# Fitting a minibinder to a Lentisphaera thioredoxin-like surface

How does a small helical protein hold on to a surface that is part oily and part charged? The site on this target, a putative lipoprotein/thioredoxin from Lentisphaera, mixes aromatic rings and prolines with charged side chains and exposed loop backbone. A partner has to cover the nonpolar parts without stranding the polar ones.

The target sequence: MKKLAFIMLLLCFCVNAKDKKVDYTKAESWKSLEKYLVNEDGRKIKGLDLSKKDYVMIYFSASWCPPCRKFTPSLVEYYNKYAEKDKFELIFYTSDRSEKASEKYMQDYKMPWPTVKFSKMKYVDLKKYGGNGIPCLVLIDKEGKVLAHSYEGKKYRGPSVALKKMDELMGR

The starting binder, 73 residues long: GEEELEELLRSEEYREVVREIRRAGLEAAYRALLRVIRDYREGKISGATSPEDLIEMFRYFLENPEAAEDYLR

Nothing here is measured in a lab: both the structures and the effects on binding are computed predictions. Each candidate is made from the incumbent, the best design so far, and compared with it.

## Around the target's Trp64

Consider Y60F. The binder's Tyr60, on helix 4, rests against the target's Trp64 and Arg69. Does removing its hydroxyl raise, lower or preserve predicted binding? It lowers it, and the starting design stays. The candidate has no reliable placement on the target, but the result suggests that a purely nonpolar ring is a poor neighbor for Arg69.

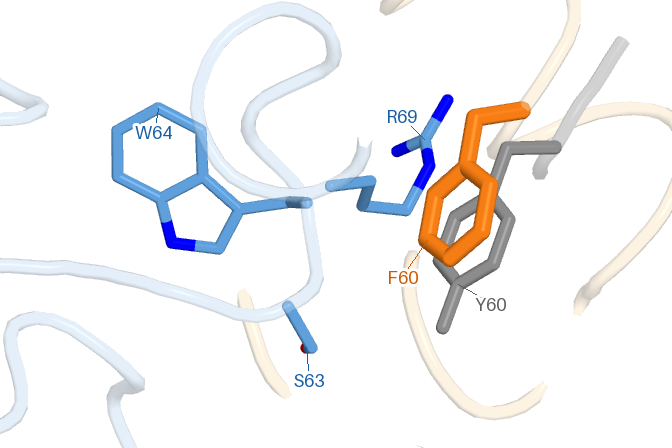
Y60F beside the target's Ser63, Trp64 and Arg69, with the old side chain in gray, the new one in orange and target residues in blue. Here and below, any dashes link polar atoms that lie close in one sampled model; only those that persist from model to model count as bonds in the text.

The binder's Phe61 grazes the target's Trp64, while its Asp70, on helix 5, hydrogen-bonds to Arg97 and Ser98 and lies near the like-charged Asp96. True or false: F61Q with D70R strengthens predicted binding. False; it gets weaker, and both changes are dropped. No dependable pose emerges. Arginine may give up the aspartate's hydrogen bonds, but either change could be responsible.

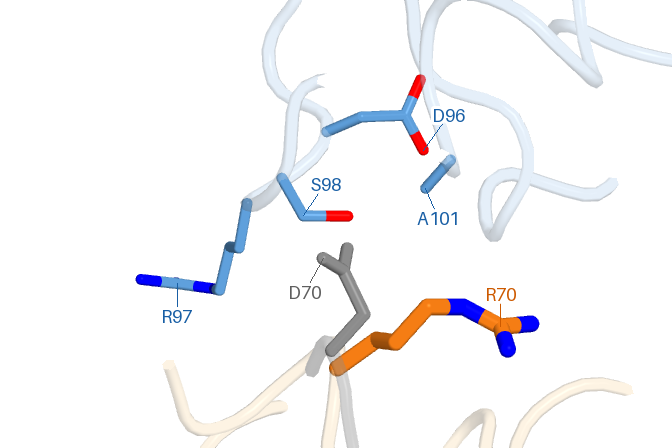
D70R with the target's Asp96, Arg97, Ser98 and Ala101.

The binder's Tyr71 leans on the target's Trp64 and hydrogen-bonds through its backbone to Arg97. What would you expect Y71M to do? It probably weakens binding, so tyrosine stays. The model cannot place this candidate with confidence. A flexible methionine may be a poor substitute for a broad ring against tryptophan.

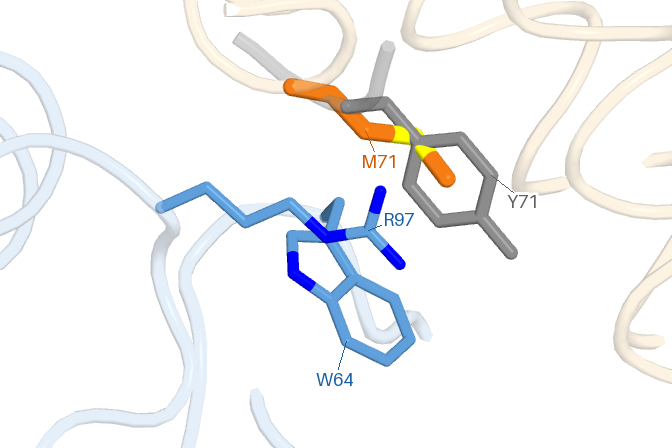
Y71M with the target's Trp64 and Arg97.

Y60D replaces the binder's ring beside the target's Trp64 and Arg69 with a short acid. Does it weaken or strengthen the modelled grip? It strengthens it, and this candidate becomes the incumbent. Asp60 forms a salt bridge with Arg69, and the binder's Glu56 gains one to the same arginine. Together with Y60F, this suggests that polar character matters more here than a ring.

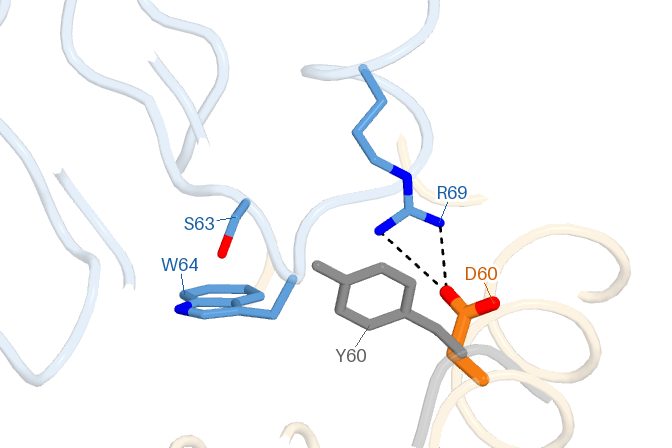
Y60D with the target's Ser63, Trp64 and Arg69.

## The loop and the acidic side chains

Consider S46F with D70A. The binder's loop residue Ser46 touches the target's Ile134 and hydrogen-bonds to its backbone, while Asp70 now only brushes Arg97, Ser98 and Ala101. Does the pair raise, lower or preserve predicted binding? It lowers it sharply and is discarded, with no credible pose to inspect. Both new side chains lack hydrogen-bonding groups, and phenylalanine may crowd the loop, but their effects cannot be separated.

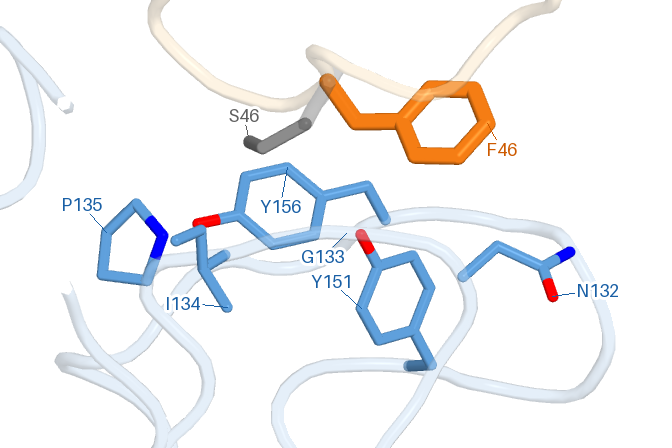
S46F near the target's Asn132, Gly133, Ile134, Pro135, Tyr151 and Tyr156.

The binder's Glu56 lies against the target's Pro66 and pairs with Arg69. True or false: E56W improves predicted binding. False; binding weakens, and the incumbent stands. Trp56 contacts both residues, and the binder gains backbone hydrogen bonds from Glu42 and Gly43 to Asn132 and from Ser46 to Ile134. Yet both salt bridges to Arg69 disappear, including Asp60's, which apparently outweighs those gains.

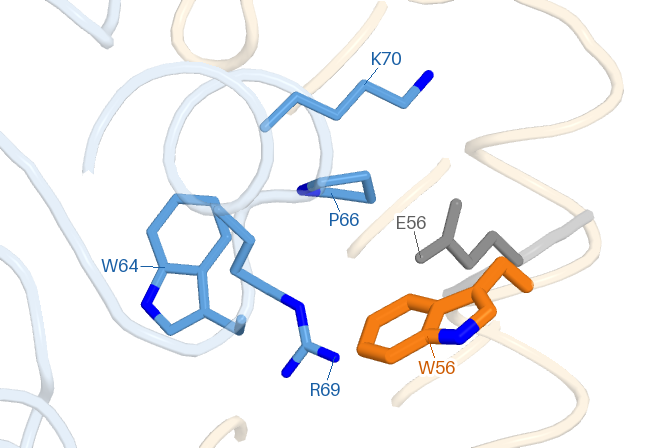
E56W with the target's Trp64, Pro66, Arg69 and Lys70.

What would you expect from E56D, which keeps the charge facing the target's Pro66 and Arg69 but shortens the side chain by one carbon? Probably weaker binding, so glutamate remains. Asp56 makes no lasting contact with the target, and Asp60 again loses its salt bridge. This position seems to need reach as well as charge.

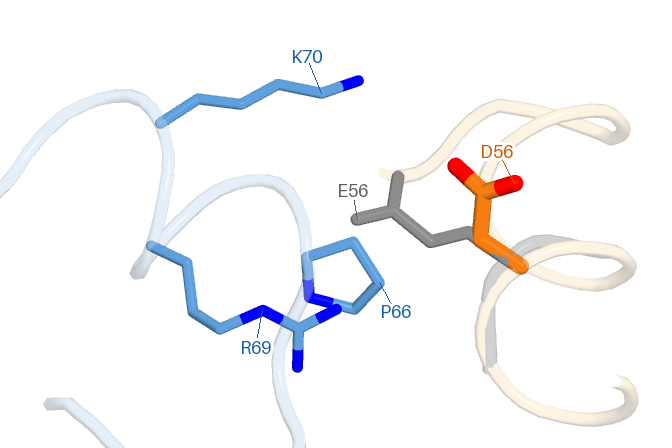
E56D with the target's Pro66, Arg69 and Lys70.

S46G removes the binder's serine side chain beside the target's Ile134, and D70L replaces the acid that skims Arg97, Ser98 and Ala101. Does this pair weaken or strengthen the modelled grip? It weakens it greatly and is set aside. The placement becomes uncertain, and this candidate alone cannot tell us whether a looser loop or the new leucine is to blame.

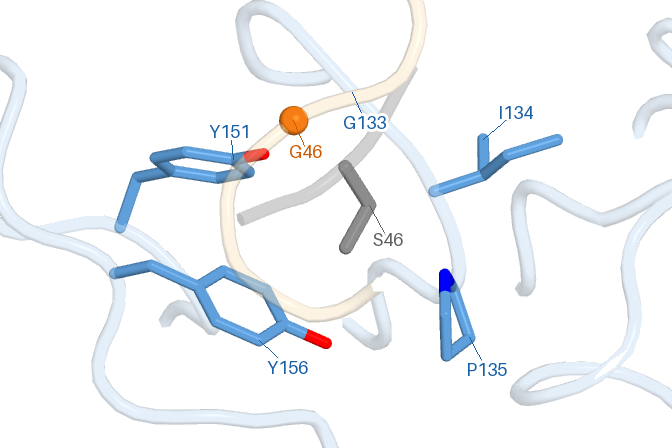
S46G, laid onto the earlier design's pose, near the target's Gly133, Ile134, Pro135, Tyr151 and Tyr156.

Consider D53I. The binder's Asp53, on helix 4, sits against the target's Pro66 and Pro67 and forms a salt bridge with Lys70. Does isoleucine raise, lower or preserve predicted binding? It lowers it by a wide margin, and aspartate stays. No trustworthy pose is found. Isoleucine might suit the prolines, but it cannot pair with lysine, and its branched shape may fit poorly.

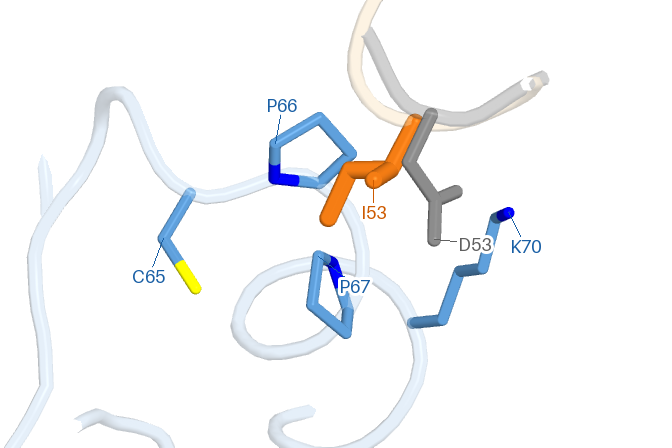
D53I, laid onto the earlier design's pose, with the target's Cys65, Pro66, Pro67 and Lys70.

The binder's Asp70 has only glancing contact with the target's Arg97, Ser98 and Ala101. True or false: D70L alone strengthens predicted binding. False; it becomes much weaker, with no settled pose, and the change is rejected. Leucine is thus enough to cause a large loss without S46G. The incumbent's faint contacts don't explain this, though the starting design's hydrogen bonds suggest a role for the carboxylate.

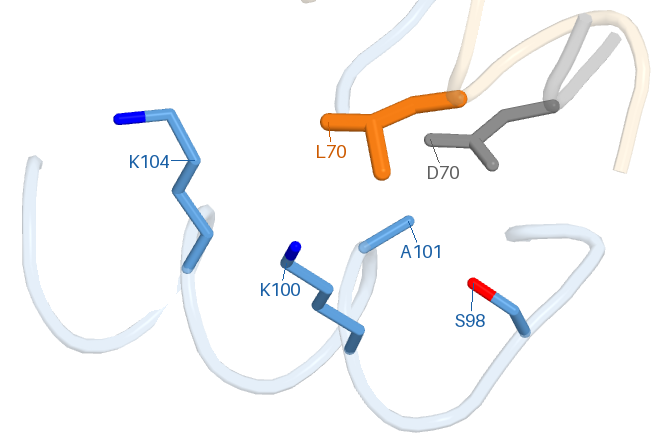
D70L with the target's Ser98, Lys100, Ala101 and Lys104.

What would you expect D60G to do, removing the binder side chain that pairs with the target's Arg69? It probably weakens binding a great deal, so Asp60 is retained. The model finds no convincing arrangement. Glycine offers arginine no polar side chain and also tends to destabilize helices, and either could contribute.

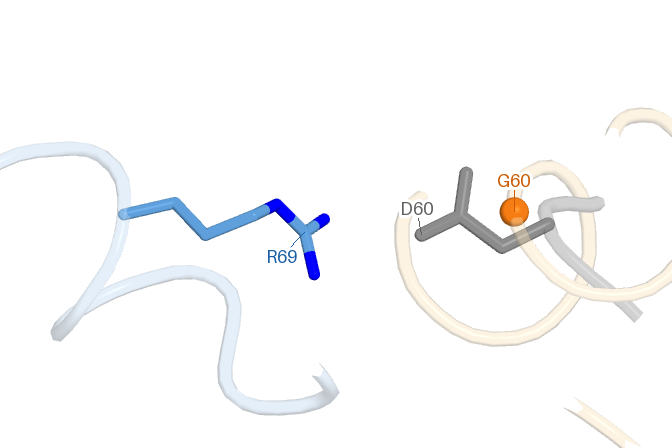
D60G beside the target's Arg69.

D53N puts a neutral amide in place of the binder's acid next to the target's Pro66, Pro67 and Lys70. Does it weaken or strengthen the modelled grip? It weakens it, leaving the incumbent in place. Asn53 keeps only the Pro67 contact. Since asparagine is nearly the same shape as aspartate, charge is the likely difference, consistent with the larger loss for isoleucine.

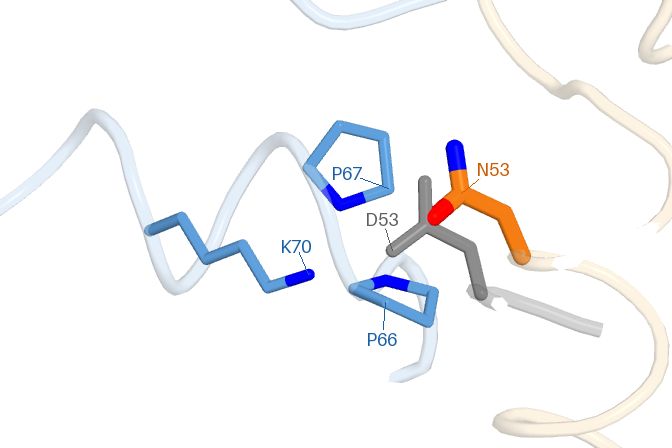
D53N with the target's Pro66, Pro67 and Lys70.

## The edge of helix 5

Consider E66W. The binder's Glu66 only just reaches the target's Lys100. Does a large aromatic ring raise, lower or preserve predicted binding? It lowers it and is not kept. Trp66 does settle against Ala101 and Lys104, so added contact is not enough. An acid may simply suit this lysine-rich edge better.

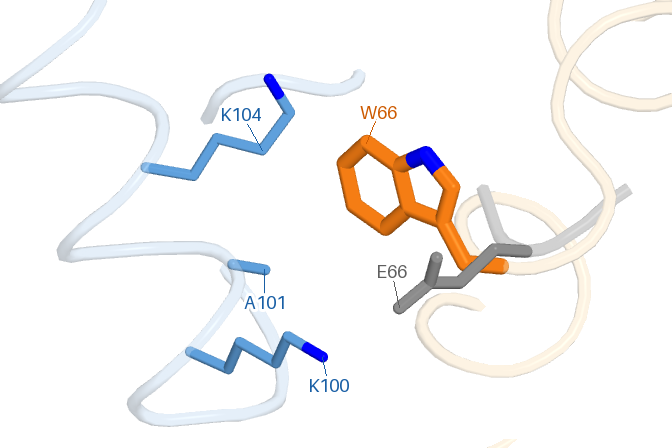
E66W with the target's Lys100, Ala101 and Lys104.

## The loop leading into helix 4

The binder's Thr49 makes light contact with the target's Pro67. True or false: T49I strengthens predicted binding. True, and this candidate is the new incumbent. Ile49 nestles against Cys65 and Pro67. It keeps threonine's branched shape while replacing the hydroxyl with hydrocarbon, plausibly a better match for this nonpolar spot.

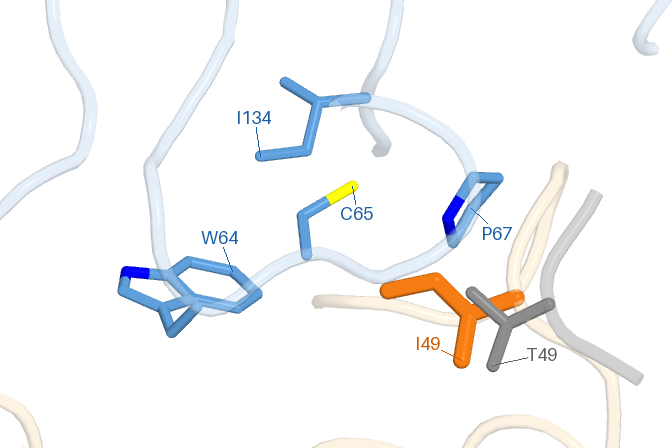
T49I with the target's Trp64, Cys65, Pro67 and Ile134.

In this incumbent, the binder's Ser46 has no consistent target contact, and Gly47 skims the target's Tyr151 and Tyr156. What would you expect from S46G with G47P? Probably stronger binding, and both changes carry forward. Pro47 lies against the two tyrosines, while Gly46 lightly touches Asn132, Gly133 and Tyr151. Proline often stacks well on aromatic rings, and glycine may let the loop turn to suit it, but neither change can take the credit alone.

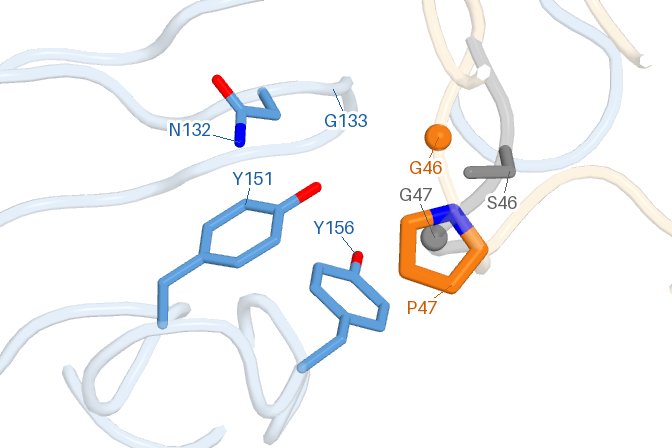
G47P and S46G with the target's Asn132, Gly133, Tyr151 and Tyr156.

The binder's Ile45 rests on the target's Trp64. Does I45L, which moves the side chain's branch point outward, weaken or strengthen the modelled grip? It strengthens it, and the change is adopted. Leu45 still contacts Trp64, while Asp53 loses its contact with Pro67 and Asp60 its salt bridge to Arg69. The contacts don't explain the gain, though leucine's shape may fit more comfortably.

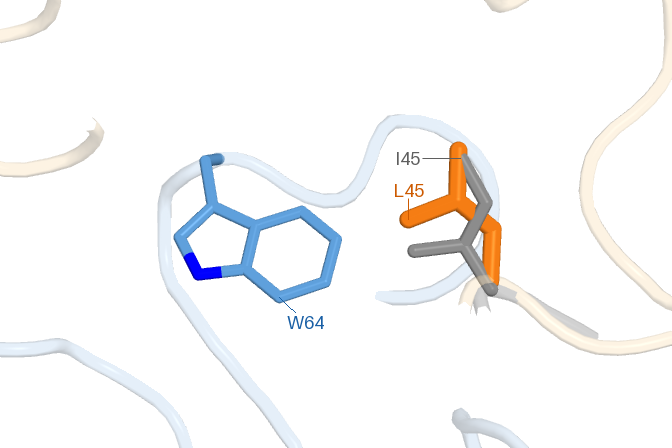
I45L beside the target's Trp64.

## What this surface asks for

The best design carries I45L, S46G, G47P, T49I and Y60D. Its predicted binding is far better than the starting design's, and its interface is modelled with confidence.

Its sequence: GEEELEELLRSEEYREVVREIRRAGLEAAYRALLRVIRDYREGKLGPAISPEDLIEMFRDFLENPEAAEDYLR

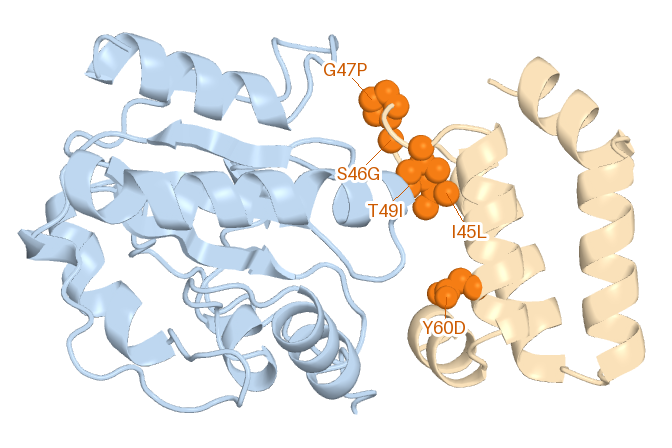
The final complex, with the target in pale blue, the binder in pale orange and side chains that differ from the start as orange spheres.

The predictions favor nonpolar cover for the target's rings. The binder's Leu45, Met57 and Tyr71 meet Trp64, and Met57 also reaches Pro66. Ala48 and Ile49 cover Pro67, while Pro47, introduced together with Gly46, lies on Tyr151 and Tyr156.

Around that patch, they favor acids on the binder. Position 56 does best with glutamate, long enough to pair with the target's Arg69. Positions 53 and 60 prefer aspartate among the residues tried, although neither keeps its salt bridge in the final model. Asp70 hydrogen-bonds to the target's Arg97 and Ser98 in that model, with the binder's Arg73 resting alongside.

What the predictions discourage is trading these acids for neutral or oily side chains, shortening Glu56, or swapping the Tyr71 ring for methionine. Tryptophan at binder position 56 or 66 adds contacts yet lowers predicted binding, so extra hydrocarbon looks most useful where the target itself is nonpolar.